Editing a nanobody against an Enterococcaceae glutaredoxin domain

The surface this nanobody covers is made of two helical stretches and the loops around them, including both ends of the target's chain. It offers a mix of nonpolar side chains, polar amides and exposed backbone. The target is a glutaredoxin domain-containing protein from Enterococcaceae, and the sequence may be just one domain of it.

Target: MKTQQLTIYTRPTCLDCQDLKLFLNENNVAYLLKEVATGSQEEEELIALTGNRIVPTLHFQPKGLFKKAQLFTGFAANRQAIIKLLTLA

Starting nanobody: QVQLVESGGGLVQAGGSLRLSCAASGSTSSIVNMGWYRQAPGKQRDFLAVIFRGGITYYADSVKGRFTISRDNAKNTAYLQMNSLKVEDTAVYYCAAVTGGILLTEYWGQGTQVTVSS

Computed backbone of the complex, before any changes:
């Protein structure tokens, strides 16, 4: 596995977002938190990344010239894929 | 920094069992998961199993049902229980850990030899 940075886009009232935060915190996974409010800069960033406003969104950014970022829309729907990505390649 | 030391490897007959240990030291509070990998001569290193700090486990299909990963948090030690061993399981077994700072970082042990004889 190579070095990666995780950013999450969330809303405070989103249950799937709360579950994501609990999962990451329970496993000691650090992340940059971006709370998405209607009309905010964080919402504009999310739309630019994904084309939508759906939260939670996970953005894994690997370090390296030819490394591709990975985006996940939703935590519960992608739980196994996220677990695999956090495991060494 | 995290240091990993594997132990418990050796010679075992096919059908037998063996338990590997991986002791972690250093900045162990930052560990996200610990896992086991193996490499046979002339082959790529293969993933076997991983255990997350929160208890979630994940296994490669090739060992599912035969191998069990576990962790003793008090000792900062991960274990791999290997049952129904086959000659094809012969390899150097490596422990690895992922730590969770701003950047996810990986650490590796030096490996322990497992040899399964027919």
């Amino acid at each position: 596995m190579k070095t990666q940075q995780l950013t999450i886009y969330t809303r405070p009232t989103c249950l799937d977002c709360q579950d994501l935060k609990l999962f990451l915190n329970e496993n000691n996974v650090a992340y940059l938190l971006k709370e998405v409010a209607t009309g905010s800069q964080e919402e504009e960033e999310l739309i630019a990344l994904t084309g939508n406003r759906i939260v939670p969104t996970l953005h894994f950014q690997p370090k390296g010239l030819f490394k591709k970022a990975q985006l996940f829309t939703g935590f519960a729907a992608n739980r196994q894929a996220i677990i695999k990505l956090l495991t060494l390649a | 920094q995290v240091q990993l030391v594997e132990s418990g490897g050796g010679l075992v007959q096919a059908g037998g069992s063996l338990r590997l240990s991986c002791a972690a030291s250093g900045s162990t509070s930052s560990i996200v998961n610990m896992g086991w990998y193996r490499q046979a001569p002339g082959k790529q290193r293969d993933f076997l199993a991983v255990i997350f700090r929160g208890g979630i486990t994940y296994y490669a299909d090739s060992v599912k049902g035969r191998f069990t990963i576990s962790r003793d948090n008090a000792k900062n030690t991960a274990y791999l229980q290997m049952n129904s061993l086959k000659v094809e399981d012969t390899a150097v077994y490596y422990c690895a850990a992922v730590t969770g700072g701003i950047l996810l970082t990986e650490y590796w042990g030096q490996g322990t030899q497992v040899t399964v004889s027919s």

Numbering runs sequentially along each chain, with no antibody scheme. At the start, the binder's CDR1 loop lies by target N28, V29 and L86. CDR2 covers the helical residues F23, N27, I83, K84 and L86, CDR3 reaches the target's N-terminus, and the framework meets target T87 and L88.

Every structure and outcome here is computed, and none is measured. Each step edits the best design so far, called the template. Edited residues are always the binder's, and the residues they touch are the target's.

Step 1. G54→R + L104→S changes a CDR2 glycine whose backbone hydrogen-bonds to target N27 and a CDR3 leucine that pairs backbones with Q4. Against the template, the prediction is far worse. The variant cannot be placed reliably, so there are no new contacts to read. Arginine may crowd the glycine's site, or serine may offer too little nonpolar surface.

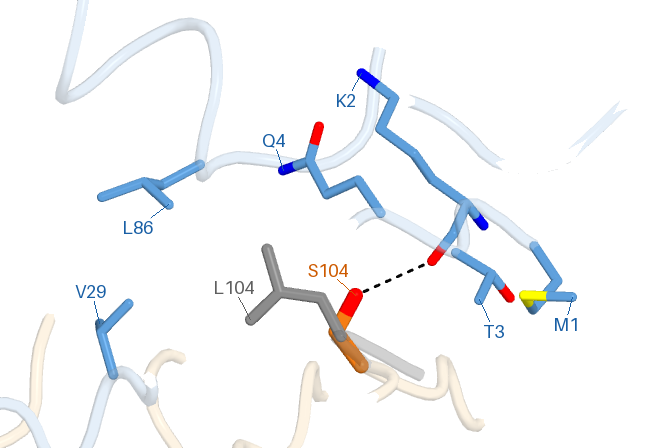
L104→S near target Q4, V29 and L86, with the old side chain gray, the new one orange and target residues blue. Each close-up shows one of several predicted models, with close polar atoms joined by dashes; the discussion ignores those that don't recur across predictions.

Step 2. G100→L + I102→G alters CDR3, where G100 only grazes target N28 and A30, and I102 brushes Q4, Q5 and A30. With these edits, the binder ends up binding better in the model. L100 rests on V29 and pairs backbones with A30, while G102 pairs backbones with Q5. The new hydrogen bonds probably outweigh binder L103 losing its contact with Q5. Both edits enter the template.

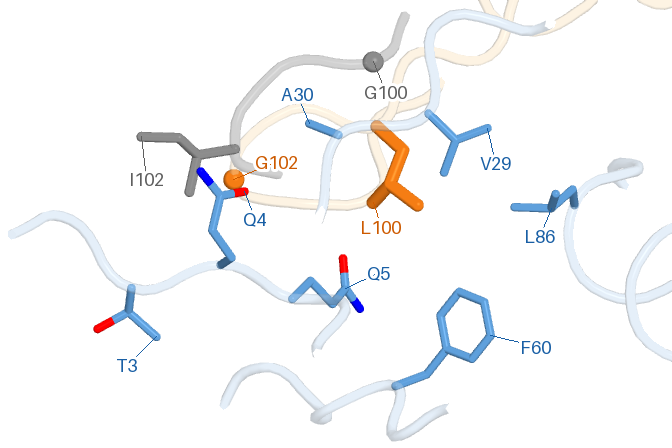
G100→L + I102→G beside target Q4, Q5, V29 and A30.

Step 3. R53→H + L103→H replaces a CDR2 arginine lying against target N27 and N28 and a CDR3 leucine touching K63. Introducing the pair increases predicted affinity. H53 keeps both neighbors and adds a backbone hydrogen bond to N27, H103 touches Q5 as well as K63, and binder I31 gains a backbone hydrogen bond to N28. A compact polar ring plausibly suits these polar surroundings, though neither edit can claim the gain alone. Both are carried forward.

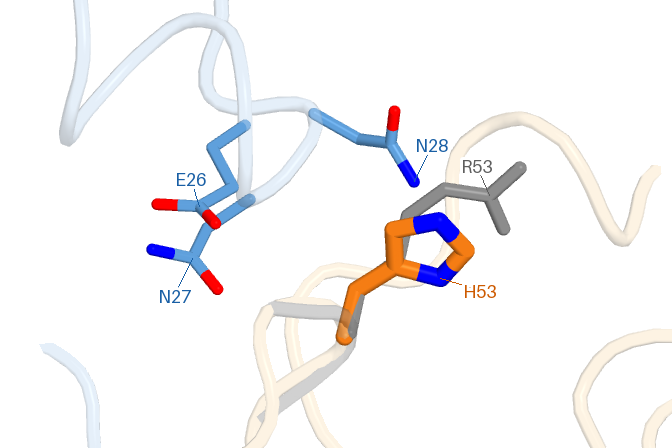
R53→H beside target E26, N27 and N28.

Step 4. F52→M + I56→V edits two CDR2 residues: F52 sits against target N27, I83 and L86, and I56 against F23 and I83. The variant is predicted to engage the target far less strongly than the template does. M52 loses L86, V56 only skims R79 and I83, and framework F47 comes off T87. The slimmer side chains probably leave this largely nonpolar patch underfilled.

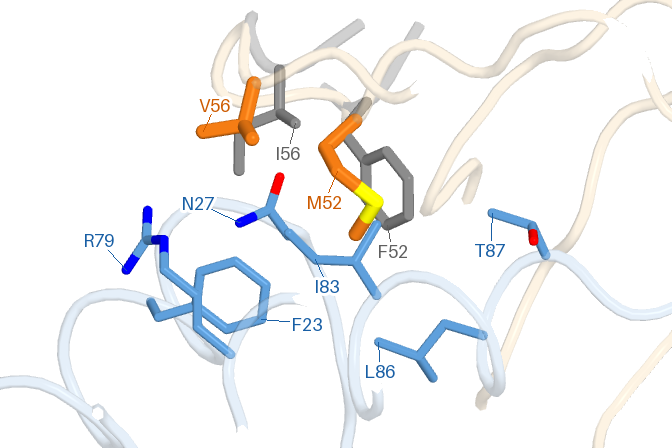
F52→M + I56→V among target F23, N27, I83 and L86.

Step 5. F52→Q + H103→Q puts amides in place of the ring covering target N27, I83 and L86 and the histidine touching Q5 and K63. With both in place, predicted binding falls sharply, and no dependable arrangement of the complex emerges. Polar glutamine seems a poor partner for I83 and L86, but the change at 103 may contribute too.

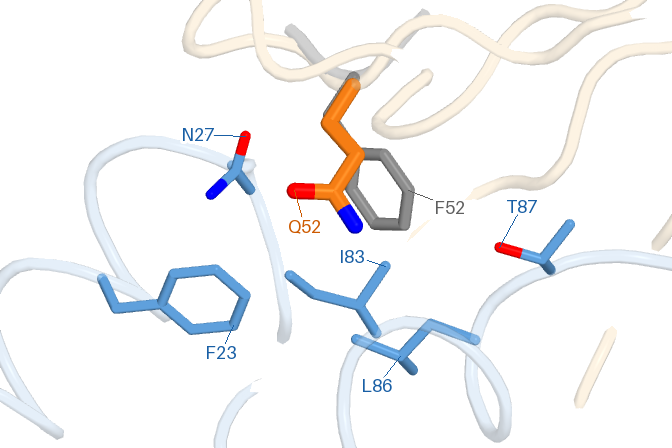
F52→Q laid onto the template's pose, near target N27, I83 and L86.

Step 6. N33→Q + H53→Q lengthens the CDR1 asparagine that hydrogen-bonds to the backbone of target L86, and replaces the histidine beside N27 and N28. Predicted affinity is severely compromised, and the binder's position is uncertain. Hydrogen bonds are sensitive to distance, so glutamine's extra carbon could spoil the one to L86. Losing the histidine ring is another possible cause.

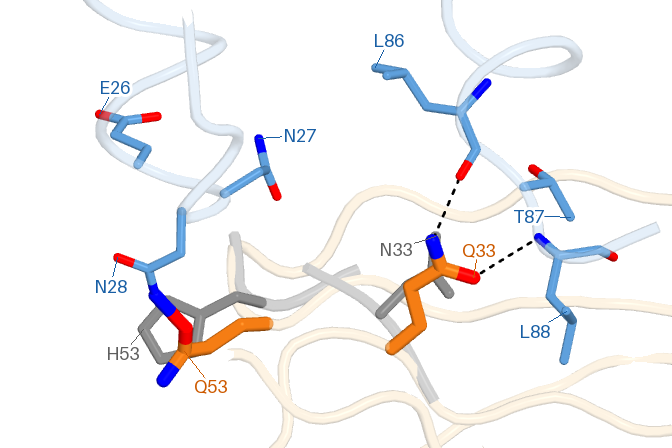
N33→Q + H53→Q with target N27, N28 and L86.

Step 7. S30→G + N33→D changes a CDR1 serine that hardly meets target N28, along with the asparagine bonded to the backbone of L86. The computed result is far worse than the template, with no trustworthy placement. Aspartate has asparagine's shape but lacks its side-chain hydrogen bond donor, which would matter if the partner is L86's carbonyl. Glycine may also loosen the loop.

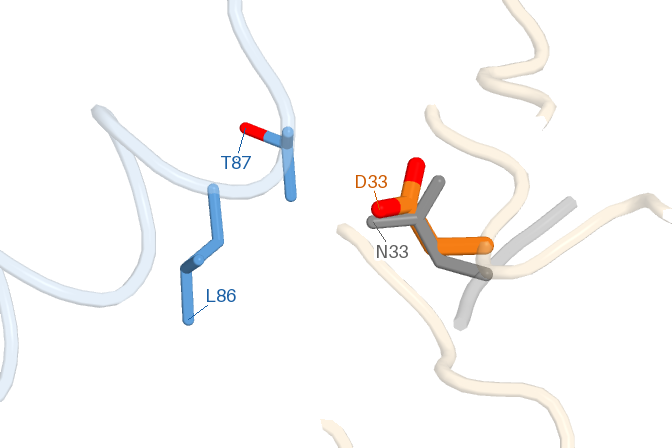
N33→D next to target L86 and T87.

Step 8. V50→L + F52→L enlarges the CDR2 valine resting on target T87 and swaps out the ring over N27, I83 and L86. Here the binder ends up binding far worse in the prediction, and the model cannot settle where it sits. Both replacements are hydrophobic, which suggests that shape matters as well as greasiness.

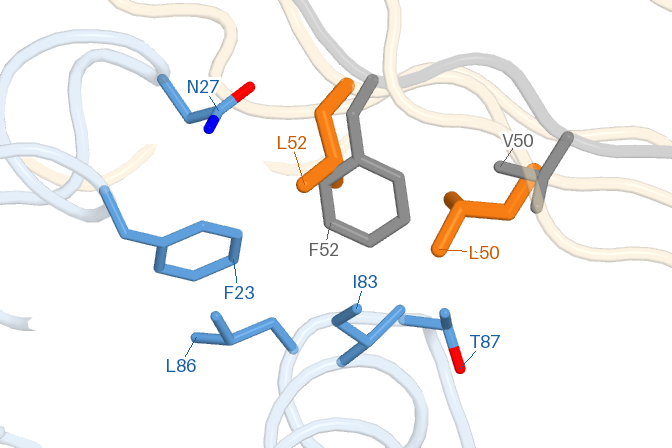
V50→L + F52→L facing target N27, I83, L86 and T87.

Step 9. V32→I + F52→L extends the CDR1 valine touching target V29 and again puts leucine over N27, I83 and L86. Introducing these edits greatly decreases predicted affinity and leaves the pose unresolved. Every replacement of F52 has accompanied a large drop, with a different partner edit each time. That implicates the loss of its broad, flat ring, without isolating it.

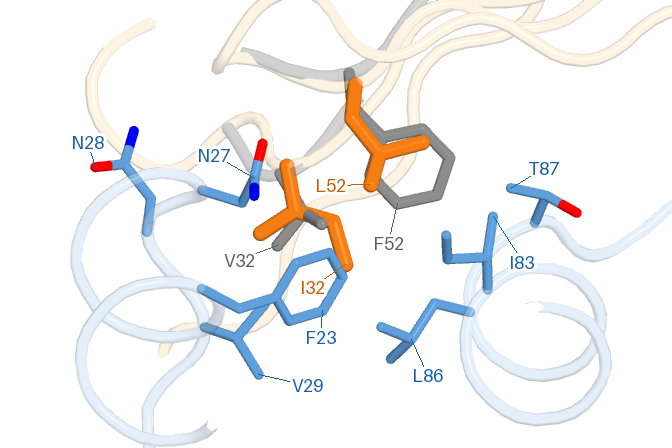
V32→I + F52→L near target N27, V29, I83 and L86.

Step 10. V32→I + G54→S repeats the extension beside target V29 and adds a small side chain to the glycine bonded to N27. This variant is predicted to engage the target about as strongly as the template does. I32 still touches V29, and S54 keeps the backbone bond while adding a side-chain one to N27. Elsewhere, binder L100 reaches L6, but I56 leaves I83, so gains and losses may cancel. The template stays, and F52→L looks the likelier culprit in step 9.

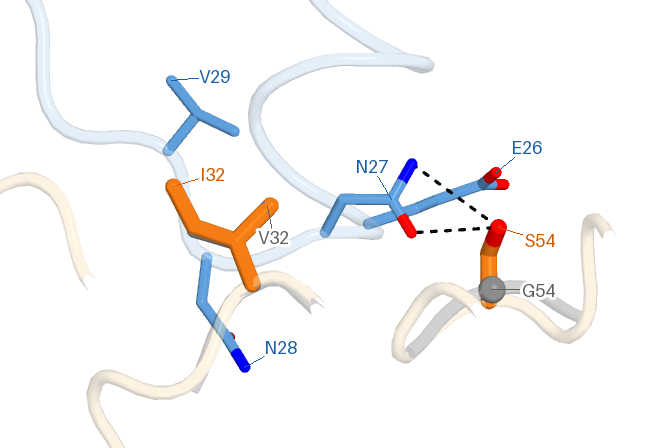
V32→I + G54→S beside target N27, N28 and V29.

Step 11. I31→L + I56→T changes a CDR1 residue whose backbone bonds to target N28 and the CDR2 isoleucine against F23 and I83. With the pair in place, predicted binding stays about level. L31 keeps the backbone bond, which needs no particular side chain. T56 gives up F23 but holds I83 and hydrogen-bonds to R79, apparently a fair trade that the valine of step 4 could not make. Neither edit is kept.

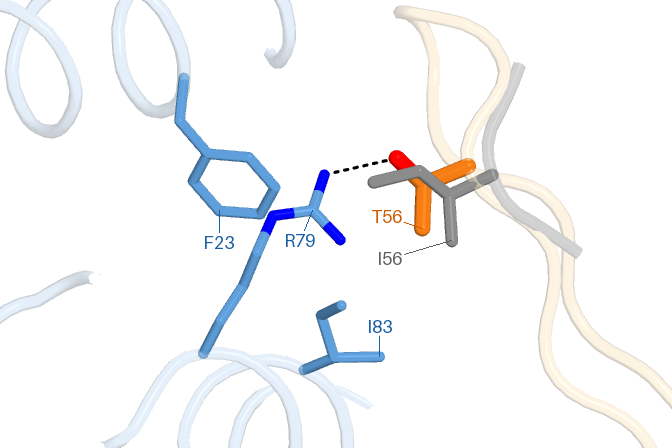
I56→T among target F23, R79 and I83.

Step 12. A96→L + L100→F adds bulk to CDR3, where A96 is only just in reach of target L88, and L100 touches V29 and pairs backbones with A30. Predicted affinity is heavily compromised. L96 finds no stable contact, while F100 spreads over Q4, L6, V29 and F60 without the A30 pairing. Binder Y37 loses both its hydrogen bond and its packing with L88, and Y58 leaves K84. The added bulk may lever the binder off the target's C-terminal end.

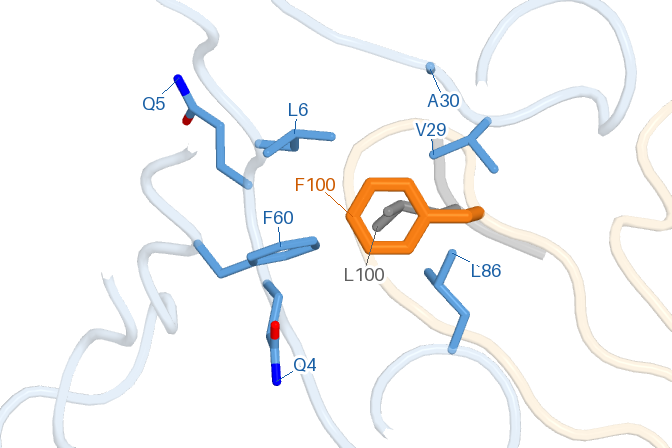
L100→F surrounded by target Q4, L6, V29 and F60.

Step 13. H53→S + G54→Y edits the two CDR2 residues whose backbones bond to target N27, with the histidine also leaning on N27 and N28. The prediction comes out far worse than the template, and the complex has no reliable geometry. Serine was accommodated at 54, but tyrosine, like arginine, may be too large. Shrinking 53 could also cost packing.

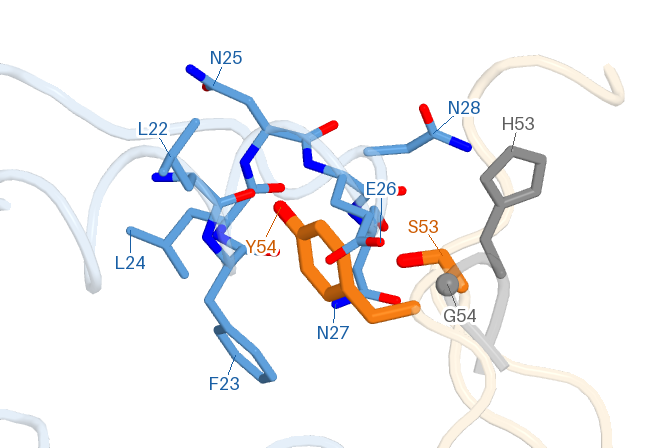
H53→S + G54→Y laid onto the template's pose, near target E26, N27 and N28.

Step 14. S29→N + V50→I enlarges the CDR1 serine whose backbone bonds to target N28 and the valine on T87. With these two, the binder ends up with far weaker modelled binding and no clear placement. Both larger residues tried at 50 have accompanied steep drops, hinting at little room beside T87, although neither came alone.

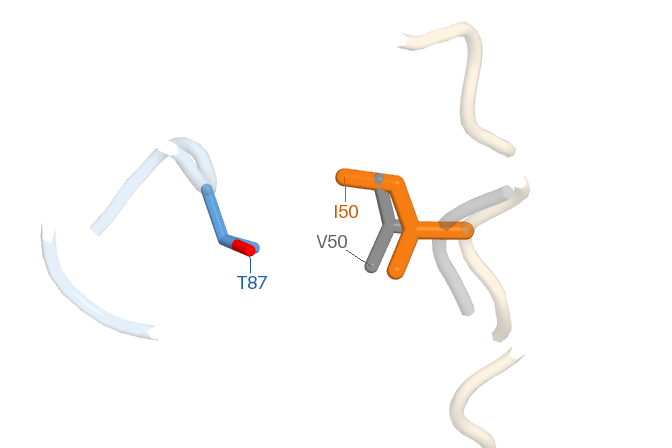
V50→I against target T87.

Step 15. I31→P + V32→T alters neighboring CDR1 residues, one bonded through its backbone to target N28 and the other touching V29. Introducing them sharply decreases predicted affinity, and the docking becomes doubtful. Proline restricts the backbone and removes its NH, while threonine puts a hydroxyl by a nonpolar partner. Either could unsettle the loop.

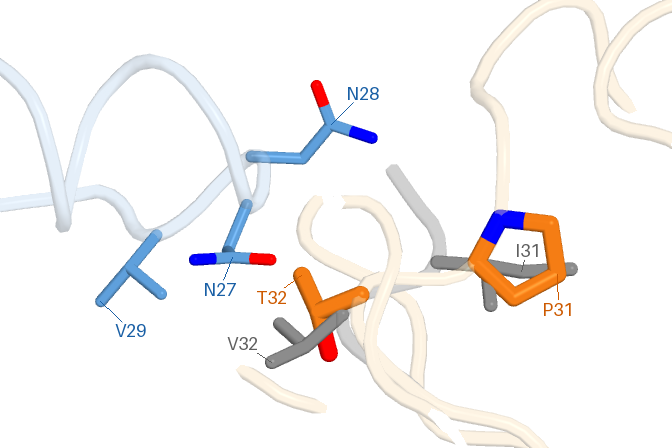
I31→P + V32→T laid onto the template's pose, beside target N27, N28 and V29.

Step 16. L100→G + G102→N removes the leucine that touches target V29 and pairs with A30, and adds a side chain to the glycine paired with Q5. The variant is predicted to engage the target more strongly than the template does. G100 merely grazes N28, but N102 keeps the Q5 pairing and reaches K2, and binder V98 gains L65. CDR3 seems to settle better along the N-terminus, enough to offset the contacts lost at 100. Both edits join the template.

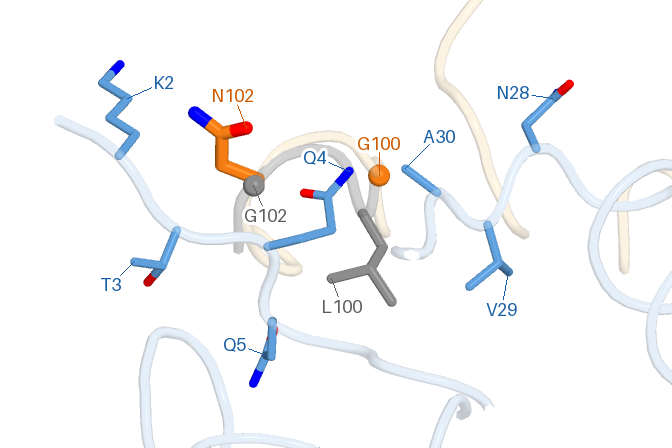
L100→G + G102→N with target K2, Q5, V29 and A30.

Step 17. V32→I + N102→G extends the valine on target V29 and strips the asparagine that touches K2 and pairs with Q5. With both in place, predicted binding falls. I32 keeps V29, but G102 loses the Q5 pairing and only brushes Q4 and A30. Binder V98 and L104 leave L65, and H103 leaves Q5. Since I32 was tolerated in step 10, the asparagine is the likelier loss. Glycine held the pairing when 100 was leucine, so glycines at both positions may leave the loop too flexible.

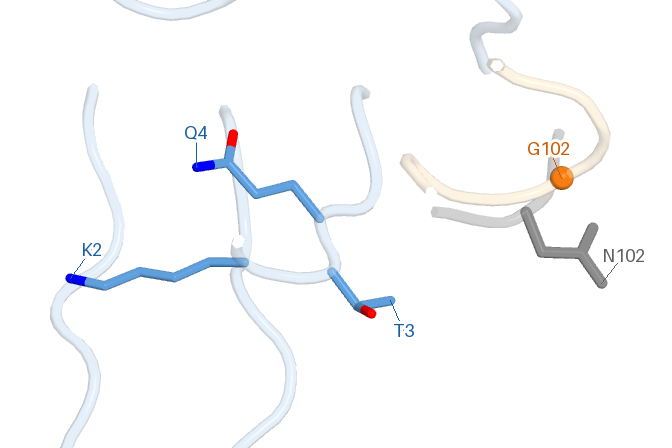
N102→G near target K2, T3 and Q4.

Step 18. S29→A + G54→E changes two residues that bond through their backbones, to target N28 and N27 respectively. Predicted affinity is badly compromised. Both bonds survive, but E54 lies against N27 and E26, bringing two negative charges together. Repulsion is a plausible cause. CDR3 also shifts: binder L104 pairs with Q4, while N102 loses its Q5 pairing, V98 leaves L65 and H103 leaves K63.

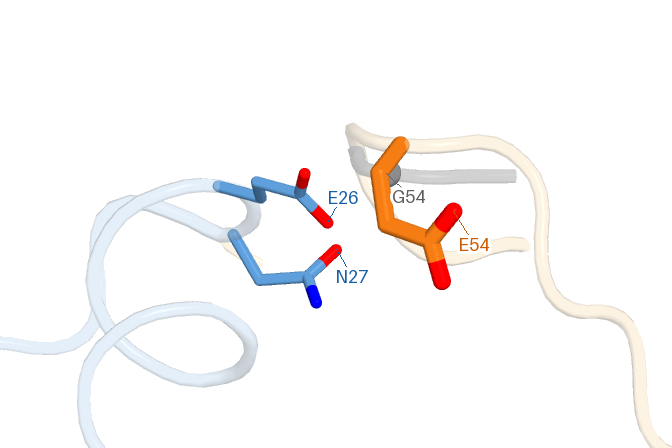
G54→E beside target E26 and N27.

Step 19. N102→L + E106→D replaces the asparagine at target K2 and Q5 and shortens the CDR3 glutamate lying against L65 and L88. Compared with the template, the prediction is worse. L102 only skims Q4 and Q5, and D106 trades L65 for M1. Binder G100 pairs with A30, H103 moves from K63 to T3, L104 switches its backbone bond from Q5 to Q4, and V98 leaves L65. The loop appears to slip into a less favorable alignment, and either edit could be responsible.

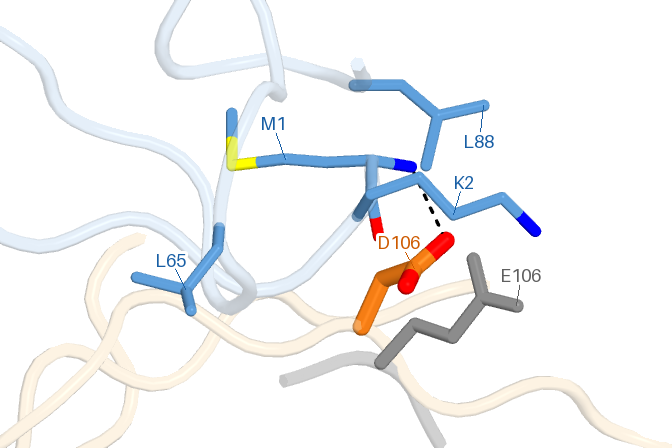
E106→D among target M1, K2, L65 and L88.

The best design overall comes from step 16. It differs from the start by R53→H + I102→N + L103→H, with position 100 back at glycine. Its predicted binding is far better than the starting nanobody's, and its interface is modelled with confidence.

Final nanobody: QVQLVESGGGLVQAGGSLRLSCAASGSTSSIVNMGWYRQAPGKQRDFLAVIFHGGITYYADSVKGRFTISRDNAKNTAYLQMNSLKVEDTAVYYCAAVTGGNHLTEYWGQGTQVTVSS

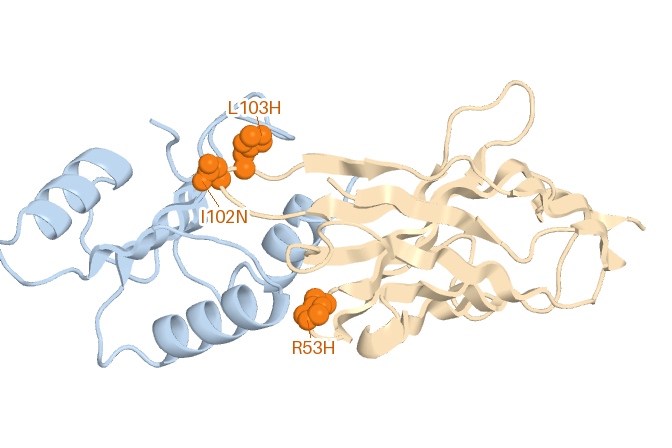
The whole final complex, with the target pale blue, the binder pale orange and the side chains that differ from the start as orange spheres.

So what does this target want? Edits always came in pairs, so the lessons for single positions are inferences. Around the target's C-terminal end, the predictions favor an aromatic F52 over I83 and L86, a compact V50 on T87, and N33 bonded to the backbone of L86. Framework Y37 and W108 cover target L88, and binder position 56 accepts isoleucine or threonine.

At target N27 and N28, the predictions favor backbone hydrogen bonds from CDR1 and CDR2, with histidine at binder position 53 and glycine or serine at 54. Valine or isoleucine at 32 suits target V29. In CDR3, they favor N102 and H103 along target Q5, with V98, L104 and E106 gathered around L65.

They disfavor replacing binder F52 or N33, enlarging position 50, and putting a large residue at 54, including an acidic one beside target E26. Proline at 31 with threonine at 32, extra bulk at both 96 and 100, and glycine at both 100 and 102 also look best avoided.